The target is a DUF3284 domain-containing protein from Streptococcus, possibly a single domain of it, and the binder is a 68-residue minibinder.

Target sequence: MEIIKTADVSITALFQVVTDSLKRDYHENTLKKLTDEAIVPGLNYIKTFGSSQQHQIKVVVENFDAPNQYVVSFHSNRGKQTISYHFKALEANKTLIAYAQDLQASDIFQKGNRFLMNTVFKKSIEKQTQAQLDALVMHAKDLDTSEKERQS

Starting design: MSLKEKIIEVIKKAKKVLKNREKKIKKAIKSGKRYYGILDAFSNPEFLVLYQKLSELFSQFLKEEKKQ

Folding the sequences together gives this model.
């Protein structure tokens, strides 16, 4: 699934929101502080969730090329999800956002997964993803506004 | 509980997880508050787990239909 949009925000602010999100998630799941220097391809950690903490997923940073690219994957014994962000500055305060998401199940039953994704869940995932991108843009705008006020 | 009933129940749960996250994000946007769940790797891991369980159940269902 892919979404392309333009946003009236700086590329720096967009990528900072992504970086801050990664740092927060890392700390919530490891109780350790993630430094900028430690964010390199291959960085990974275990994410736990569920009402009794019964689920685990391995998070792997596949690429982190500031300010243009962030690629992360989520691994379980049953499959892999890959999320990709590409940013391109069109103007100082106007950025192209290219989002992609891929869900891969284990090899055995790929046809069933494609049917479920393309029919049962397609609209729900599109709606959630649009809301996620709107939130990303909103937070980036807040960062741009705060930077202007601090320098004025 | 039958295999078909398990599949339907997981579908309902997975759709609810997606809808609940969408609602949280939209509420946060309207109130101007941060929503850190959207920022923690930009995915829905709860949905991923349910989706993978559903794929397993659906594969079992197809296997049982072939035996008949």
């Amino acid at each position: 699934m892919e979404i392309i949009k333009t946003a009236d925000v700086s590329i720096t602010a967009l990528f900072q929101v992504v970086t801050d999100s990664l740092k927060r998630d890392y700390h919530e799941n490891t109780l350790k502080k993630l430094t900028d220097e430690a964010i390199v391809p291959g960085l990974n950690y275990i994410k736990t969730f569920g009402s009794s903490q019964q689920h685990q997923i391995k998070v792997v940073v596949e690429n982190f090329d500031a300010p243009n690219q962030y690629v992360v994957s989520f691994h379980s014994n049953r499959g892999k999800q890959t999320i990709s962000y590409h940013f391109k500055a069109l103007e100082a305060n106007k950025t192209l956002i290219a989002y992609a998401q891929d869900l891969q199940a284990s090899d055995i039953f790929q046809k069933g997964n494609r049917f479920l994704m393309n029919t049962v869940f397609k609209k729900s995932i599109e709606k959630q993803t649009q809301a996620q991108l709107d939130a990303l843009v909103m937070h980036a705008k807040d960062l741009d506004t705060s930077e202007k006020e601090r320098q004025s | 509980m039958s295999l078909k009933e398990k599949i339907i129940e997981v579908i309902k749960k997975a759709k609810k997880v997606l809808k609940n996250r969408e609602k949280k994000i939209k509420k946060a946007i309207k109130s101007g508050k941060r929503y850190y769940g959207i920022l923690d790797a930009f995915s829905n891991p709860e949905f991923l787990v349910l989706y993978q369980k559903l794929s397993e159940l659906f594969s079992q269902f197809l296997k049982e239909e072939k035996k008949q």

The binder's first helix lies along a helical stretch of the target, from V120 to M138. A loop follows, reaching target S21, K47 and F74. The second helix sits between the target's strands and its helical residues N113 to I125.

Every structure and every verdict on binding here comes from computation, not experiment. Each mutant is made from, and compared with, the template, meaning the best design so far. Swaps are always in the binder.

## Mutant 1: E46F

Problem: Binder E46, early in the second helix, rests against target F49. What happens with an aromatic ring here?

Solution: The swap is expected to reduce affinity. No reliable pose emerges, so contacts cannot explain why. The starting design remains the template.

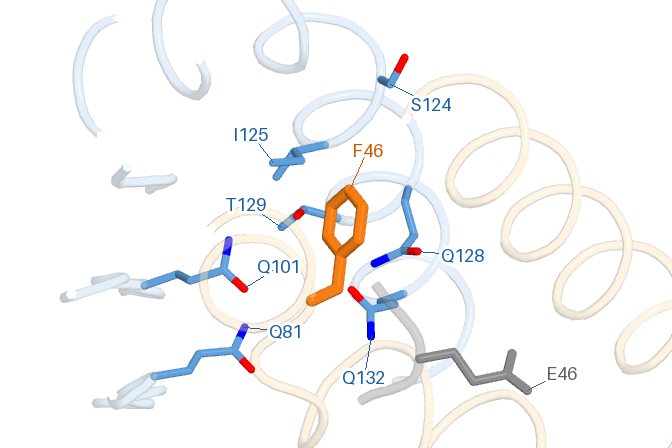
E46F laid onto the earlier design's pose near target Q81, I125 and Q128, with the old side chain gray, the new one orange and target residues blue. Here and below, any dashes link polar atoms that lie close in one sampled model; the text counts only contacts that most of the models share.

## Mutant 2: L54K

Problem: Binder L54, in the second helix, lies against target L116 and F121. How does lysine compare?

Solution: The score is about level, and the template stays. K54 hydrogen-bonds to target N113, perhaps offsetting the hydrophobic packing it gives up.

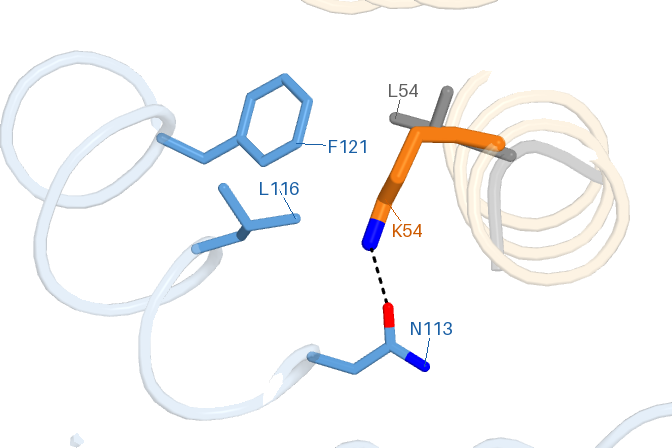
L54K with target N113, L116 and F121.

## Mutant 3: D40P

Problem: Binder D40, in the loop, forms a salt bridge with target K47. What does an uncharged, rigid proline do?

Solution: Predicted affinity hardly changes, so the swap is not kept. The pose shifts and P40 meets target Q81 and I83. New loop packing may balance the loss of the salt bridge and of hydrogen bonds to target Q128 and Q132.

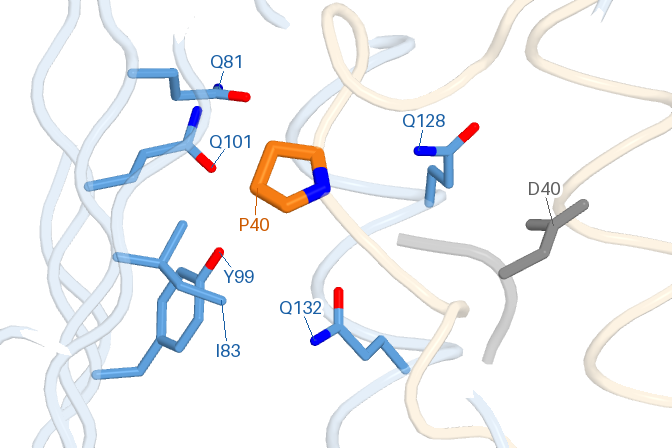
D40P with target Q81 and I83, the old binder laid onto the new pose.

## Mutant 4: F47K

Problem: Binder F47, in the second helix, nestles among target L103, F121 and I125. How does lysine fare here?

Solution: This mutant is predicted to bind far more weakly and is discarded. Its pose is uncertain, but putting a charge in place of a ring among hydrophobic side chains is probably costly.

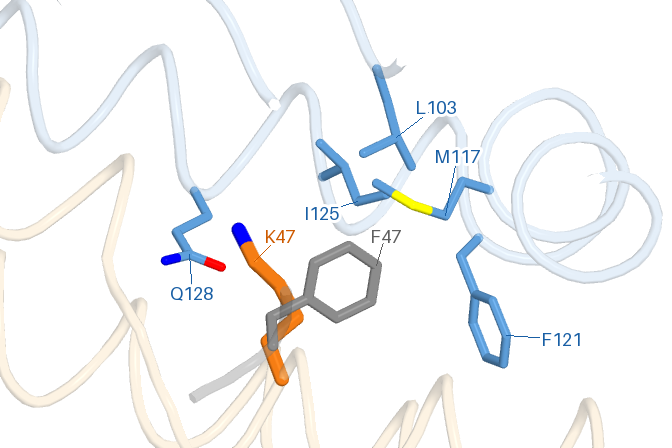
F47K with target L103, F121 and I125.

## Mutant 5: L48F

Problem: Binder L48, in the second helix, touches I57 and Q81 on the target's strands. What follows if it becomes phenylalanine?

Solution: The swap is expected to enhance affinity, and this mutant becomes the template. F48 keeps both neighbors and adds target S76, G79, K80 and L103. The broader ring likely fills space that leucine leaves open.

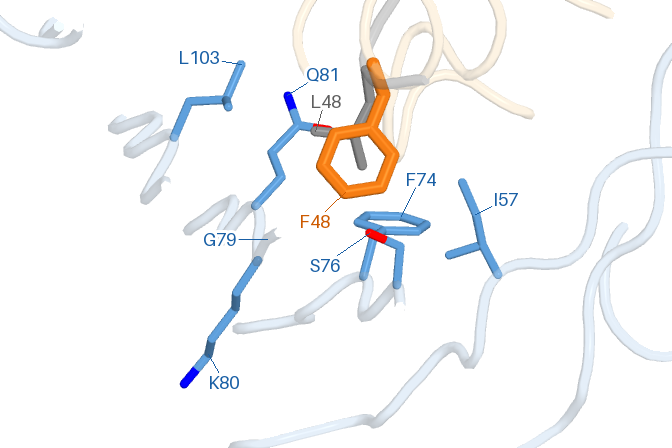
L48F with target I57, S76, G79, K80, Q81 and L103.

## Mutant 6: R21A

Problem: Binder R21, in the first helix, leans on target Q128. What does trimming it to alanine do?

Solution: The mutant is inferior by the score and is dropped. A21 still touches Q128, so the contacts say little about the cause, though arginine's length or charge may matter.

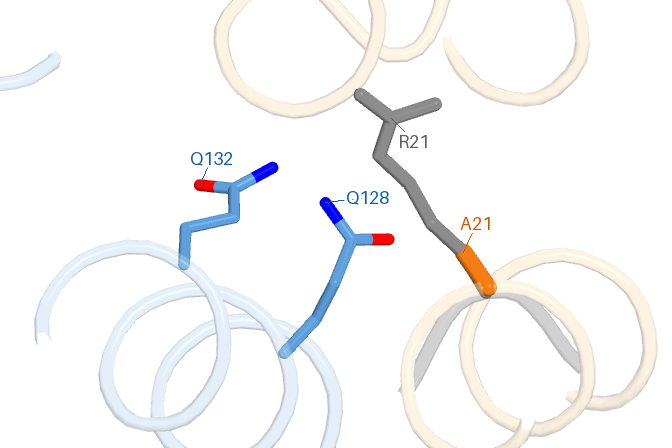
R21A with target Q128 and Q132.

## Mutant 7: S59T

Problem: Binder S59, late in the second helix, only grazes target I108 and F109. Does threonine's extra methyl group matter?

Solution: No real change in affinity is predicted, and serine stays. T59 brushes the same residues just as lightly, which probably explains the tie.

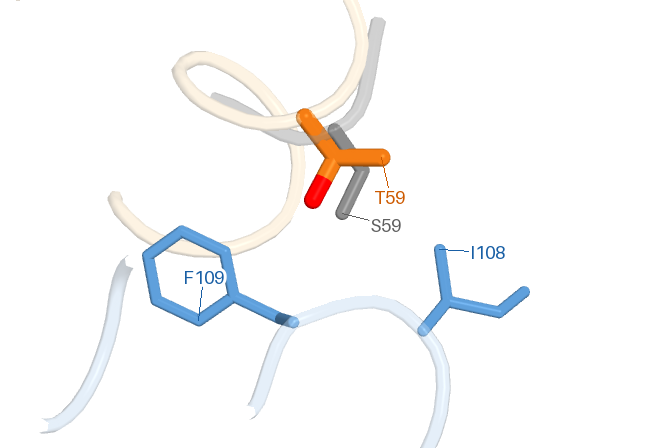
S59T with target I108 and F109.

## Mutant 8: S43P

Problem: Binder S43, in the loop just before the second helix, contacts target F74. How does proline compare?

Solution: The mutant is predicted to bind more tightly and takes over as the template, carrying L48F with it. P43 settles against target I83. Its nonpolar ring plausibly suits this strand surface, and it may also steady the loop.

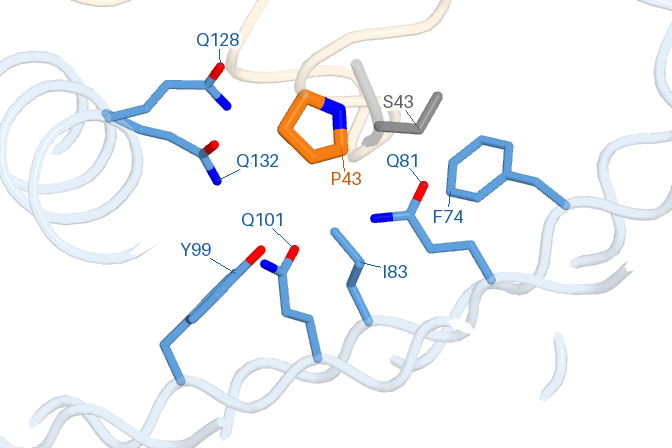
S43P with target F74, Q81 and I83.

## Mutant 9: A41V+K66E

Problem: Binder A41, in the loop, touches target Y70 and F74, while binder K66, at the end of the second helix, has no lasting target contact. What do valine and a charge reversal do together?

Solution: The double mutant is expected to be a stronger binder, and both swaps join the template. V41 fits against target S21, L22, D25 and F74, while E66 stays clear of the target. Fuller packing by valine is a plausible reason, but neither swap is tested alone, so the credit cannot be assigned.

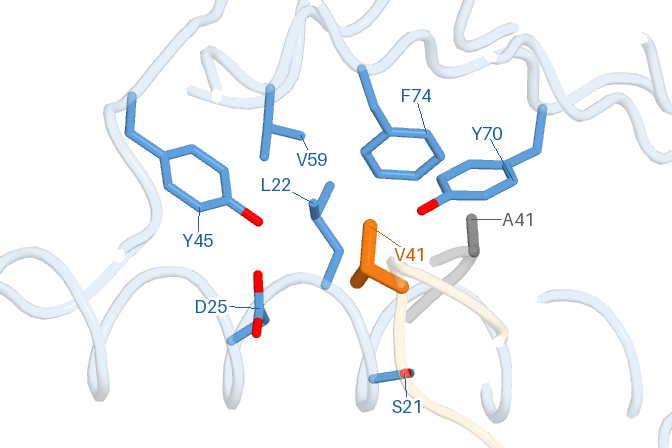
A41V with target S21, L22, D25, Y70 and F74.

## Mutant 10: F42A

Problem: In the current template, binder F42 in the loop covers target K47, F49, I57 and F74. What happens without its ring?

Solution: Affinity is expected to fall, so F42 stays. A42 reaches only F74, suggesting that a large side chain is needed to span these strands.

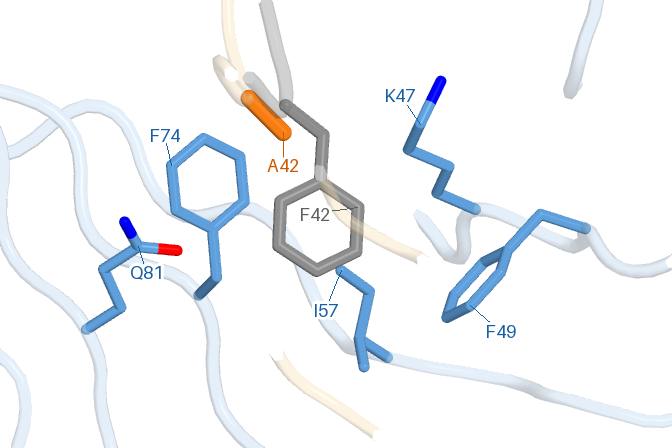
F42A with target K47, F49, I57 and F74.

## Mutant 11: L18A

Problem: Binder L18, in the first helix, sits against target S124 and I125. How does the smaller alanine fare?

Solution: The mutant is expected to be a much weaker binder and is set aside. The pose moves, and A18 touches target Q128 instead, while binder R21 and E22 lose contact with that residue. Leucine probably helps seat the whole helix.

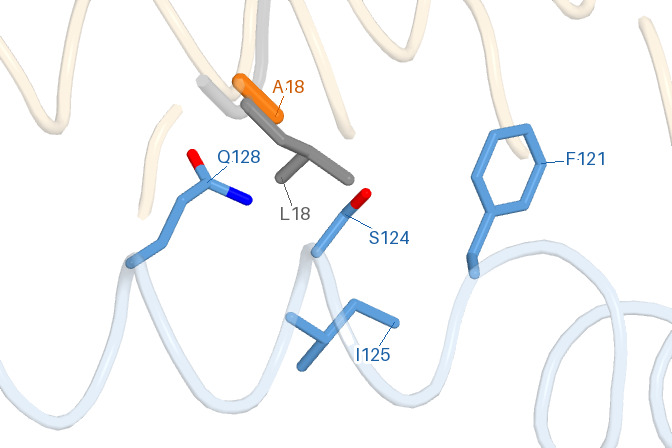
L18A with target S124, I125 and Q128.

## Mutant 12: D40S

Problem: Binder D40, in the loop, no longer has a consistent target partner in this template. What does serine change?

Solution: The two designs are about equal by the score, and the template holds. S40 finds no steady partner either. Together with the earlier proline result, this suggests that the acid is dispensable.

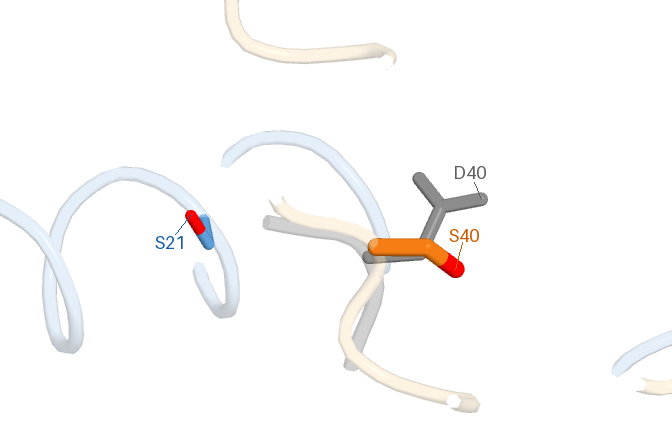
D40S with target S21.

## Mutant 13: R21W

Problem: Binder R21 still rests on target Q128 from the first helix. What does a bulky tryptophan do there?

Solution: Much weaker binding is predicted, and arginine stays. W21 also touches Q128, so the contacts do not explain the drop. Since both a small and a large replacement lose ground, arginine's charge or flexible reach may be what counts.

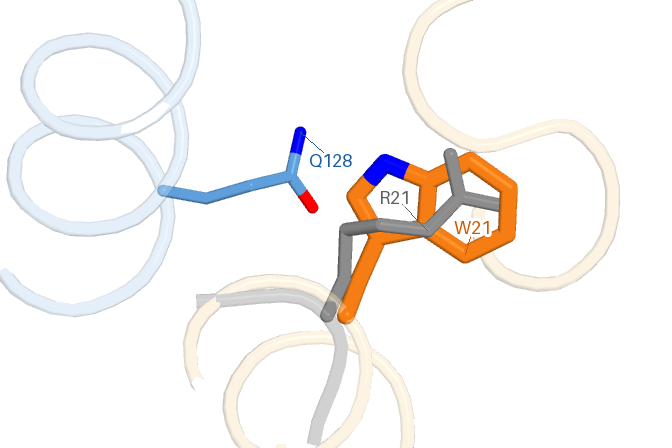
R21W with target Q128.

## Mutant 14: R34E

Problem: Binder R34, in the loop, makes no persistent target contact in this template. Does reversing its charge matter?

Solution: Predicted affinity is essentially unchanged, and the swap is left out. E34 touches target H139, apparently too peripheral a contact to count for much.

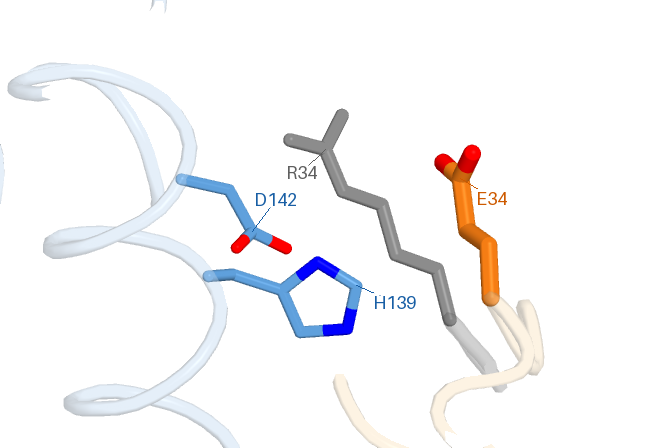
R34E with target H139 and D142.

## Mutant 15: Q52R

Problem: Binder Q52, in the second helix, hydrogen-bonds to target S76 and lies along target R78. How does arginine compare?

Solution: The mutant is far inferior by the score and goes no further. R52 bonds to target S106 instead, and binder F47 loses touch with target L103. The longer, positive side chain may be a poor fit beside the target's own arginine.

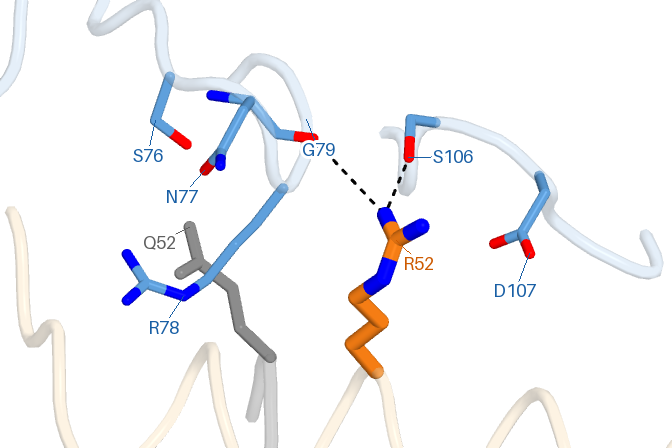
Q52R with target S76, R78 and S106.

## Mutant 16: V49A

Problem: Binder V49, in the second helix, meets target F49 and H55. What happens when it shrinks to alanine?

Solution: The swap is expected to reduce affinity sharply, so valine remains. The binder repositions, A49 touches target R78, and the loop's contacts rearrange. Valine's branched side chain likely holds the helix in place against those aromatic rings.

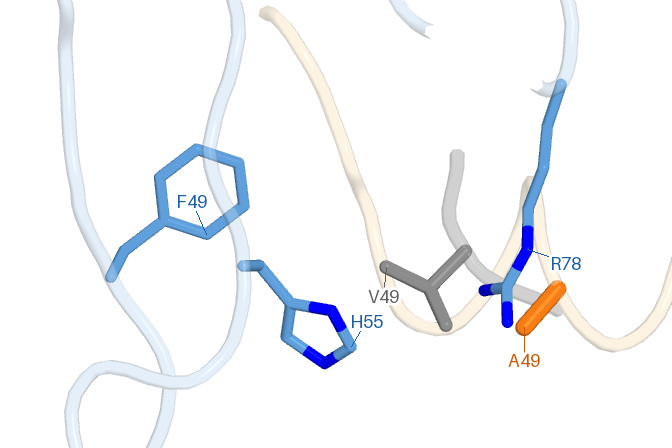
V49A with target F49, H55 and R78.

## Mutant 17: E22W

Problem: Binder E22, in the first helix, lies against target K127 and Q128. What does tryptophan do in its place?

Solution: This mutant is predicted to bind much more weakly and is not adopted. W22 keeps both neighbors and adds target A131, but binder I11 and K15 lose contacts in the target's V120 and F121 patch. The bulk may disturb the helix's fit, and losing an acid near K127 could add to the cost.

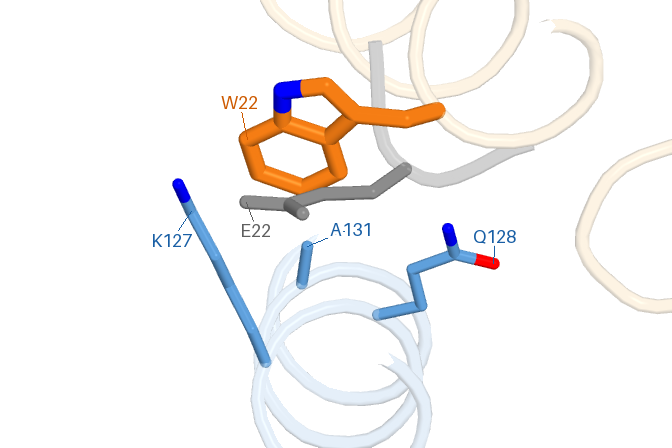
E22W with target K127, Q128 and A131.

## What the predictions favor

The best design is mutant 9, which carries A41V+S43P+L48F+K66E. It is far superior to the start by the score, and its interface is modelled with confidence.

Final design: MSLKEKIIEVIKKAKKVLKNREKKIKKAIKSGKRYYGILDVFPNPEFFVLYQKLSELFSQFLKEEEKQ

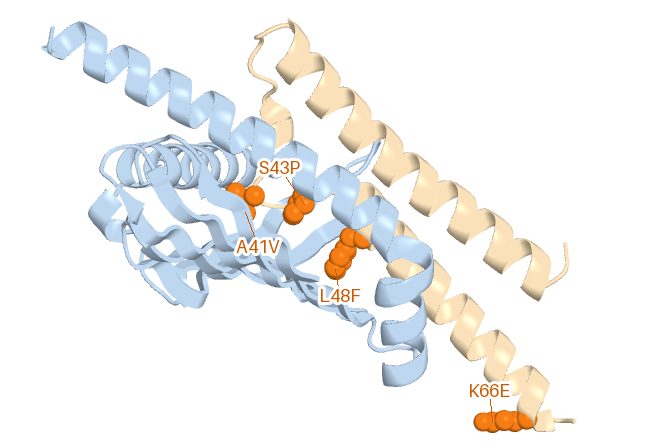
The final complex, with the target pale blue, the binder pale orange and side chains that differ from the start as orange spheres.

The predictions favor nonpolar side chains sized to the target's strands and neighboring helices. On the second helix, that means phenylalanine at binder position 47 against target L103, F121 and I125, phenylalanine at 48 against target S76, G79, Q81 and L103, and valine at 49 against target F49 and H55. In the loop, they favor phenylalanine at 42 and proline at 43, along with valine at 41, which is tested only together with K66E. Binder L18 appears to anchor the first helix on target S124 and I125.

Polar neighborhoods seem best served by the residues already there: binder R21 and E22 beside target Q128, and binder Q52 bonded to target S76. Binder positions 34, 40, 54 and 59 tolerate the swaps tried, with no clear predicted gain.

The predictions argue against shrinking binder positions 18, 21, 42 or 49 to alanine, placing a positive charge at 47 or 52, and putting a large aromatic ring at 21, 22 or 46.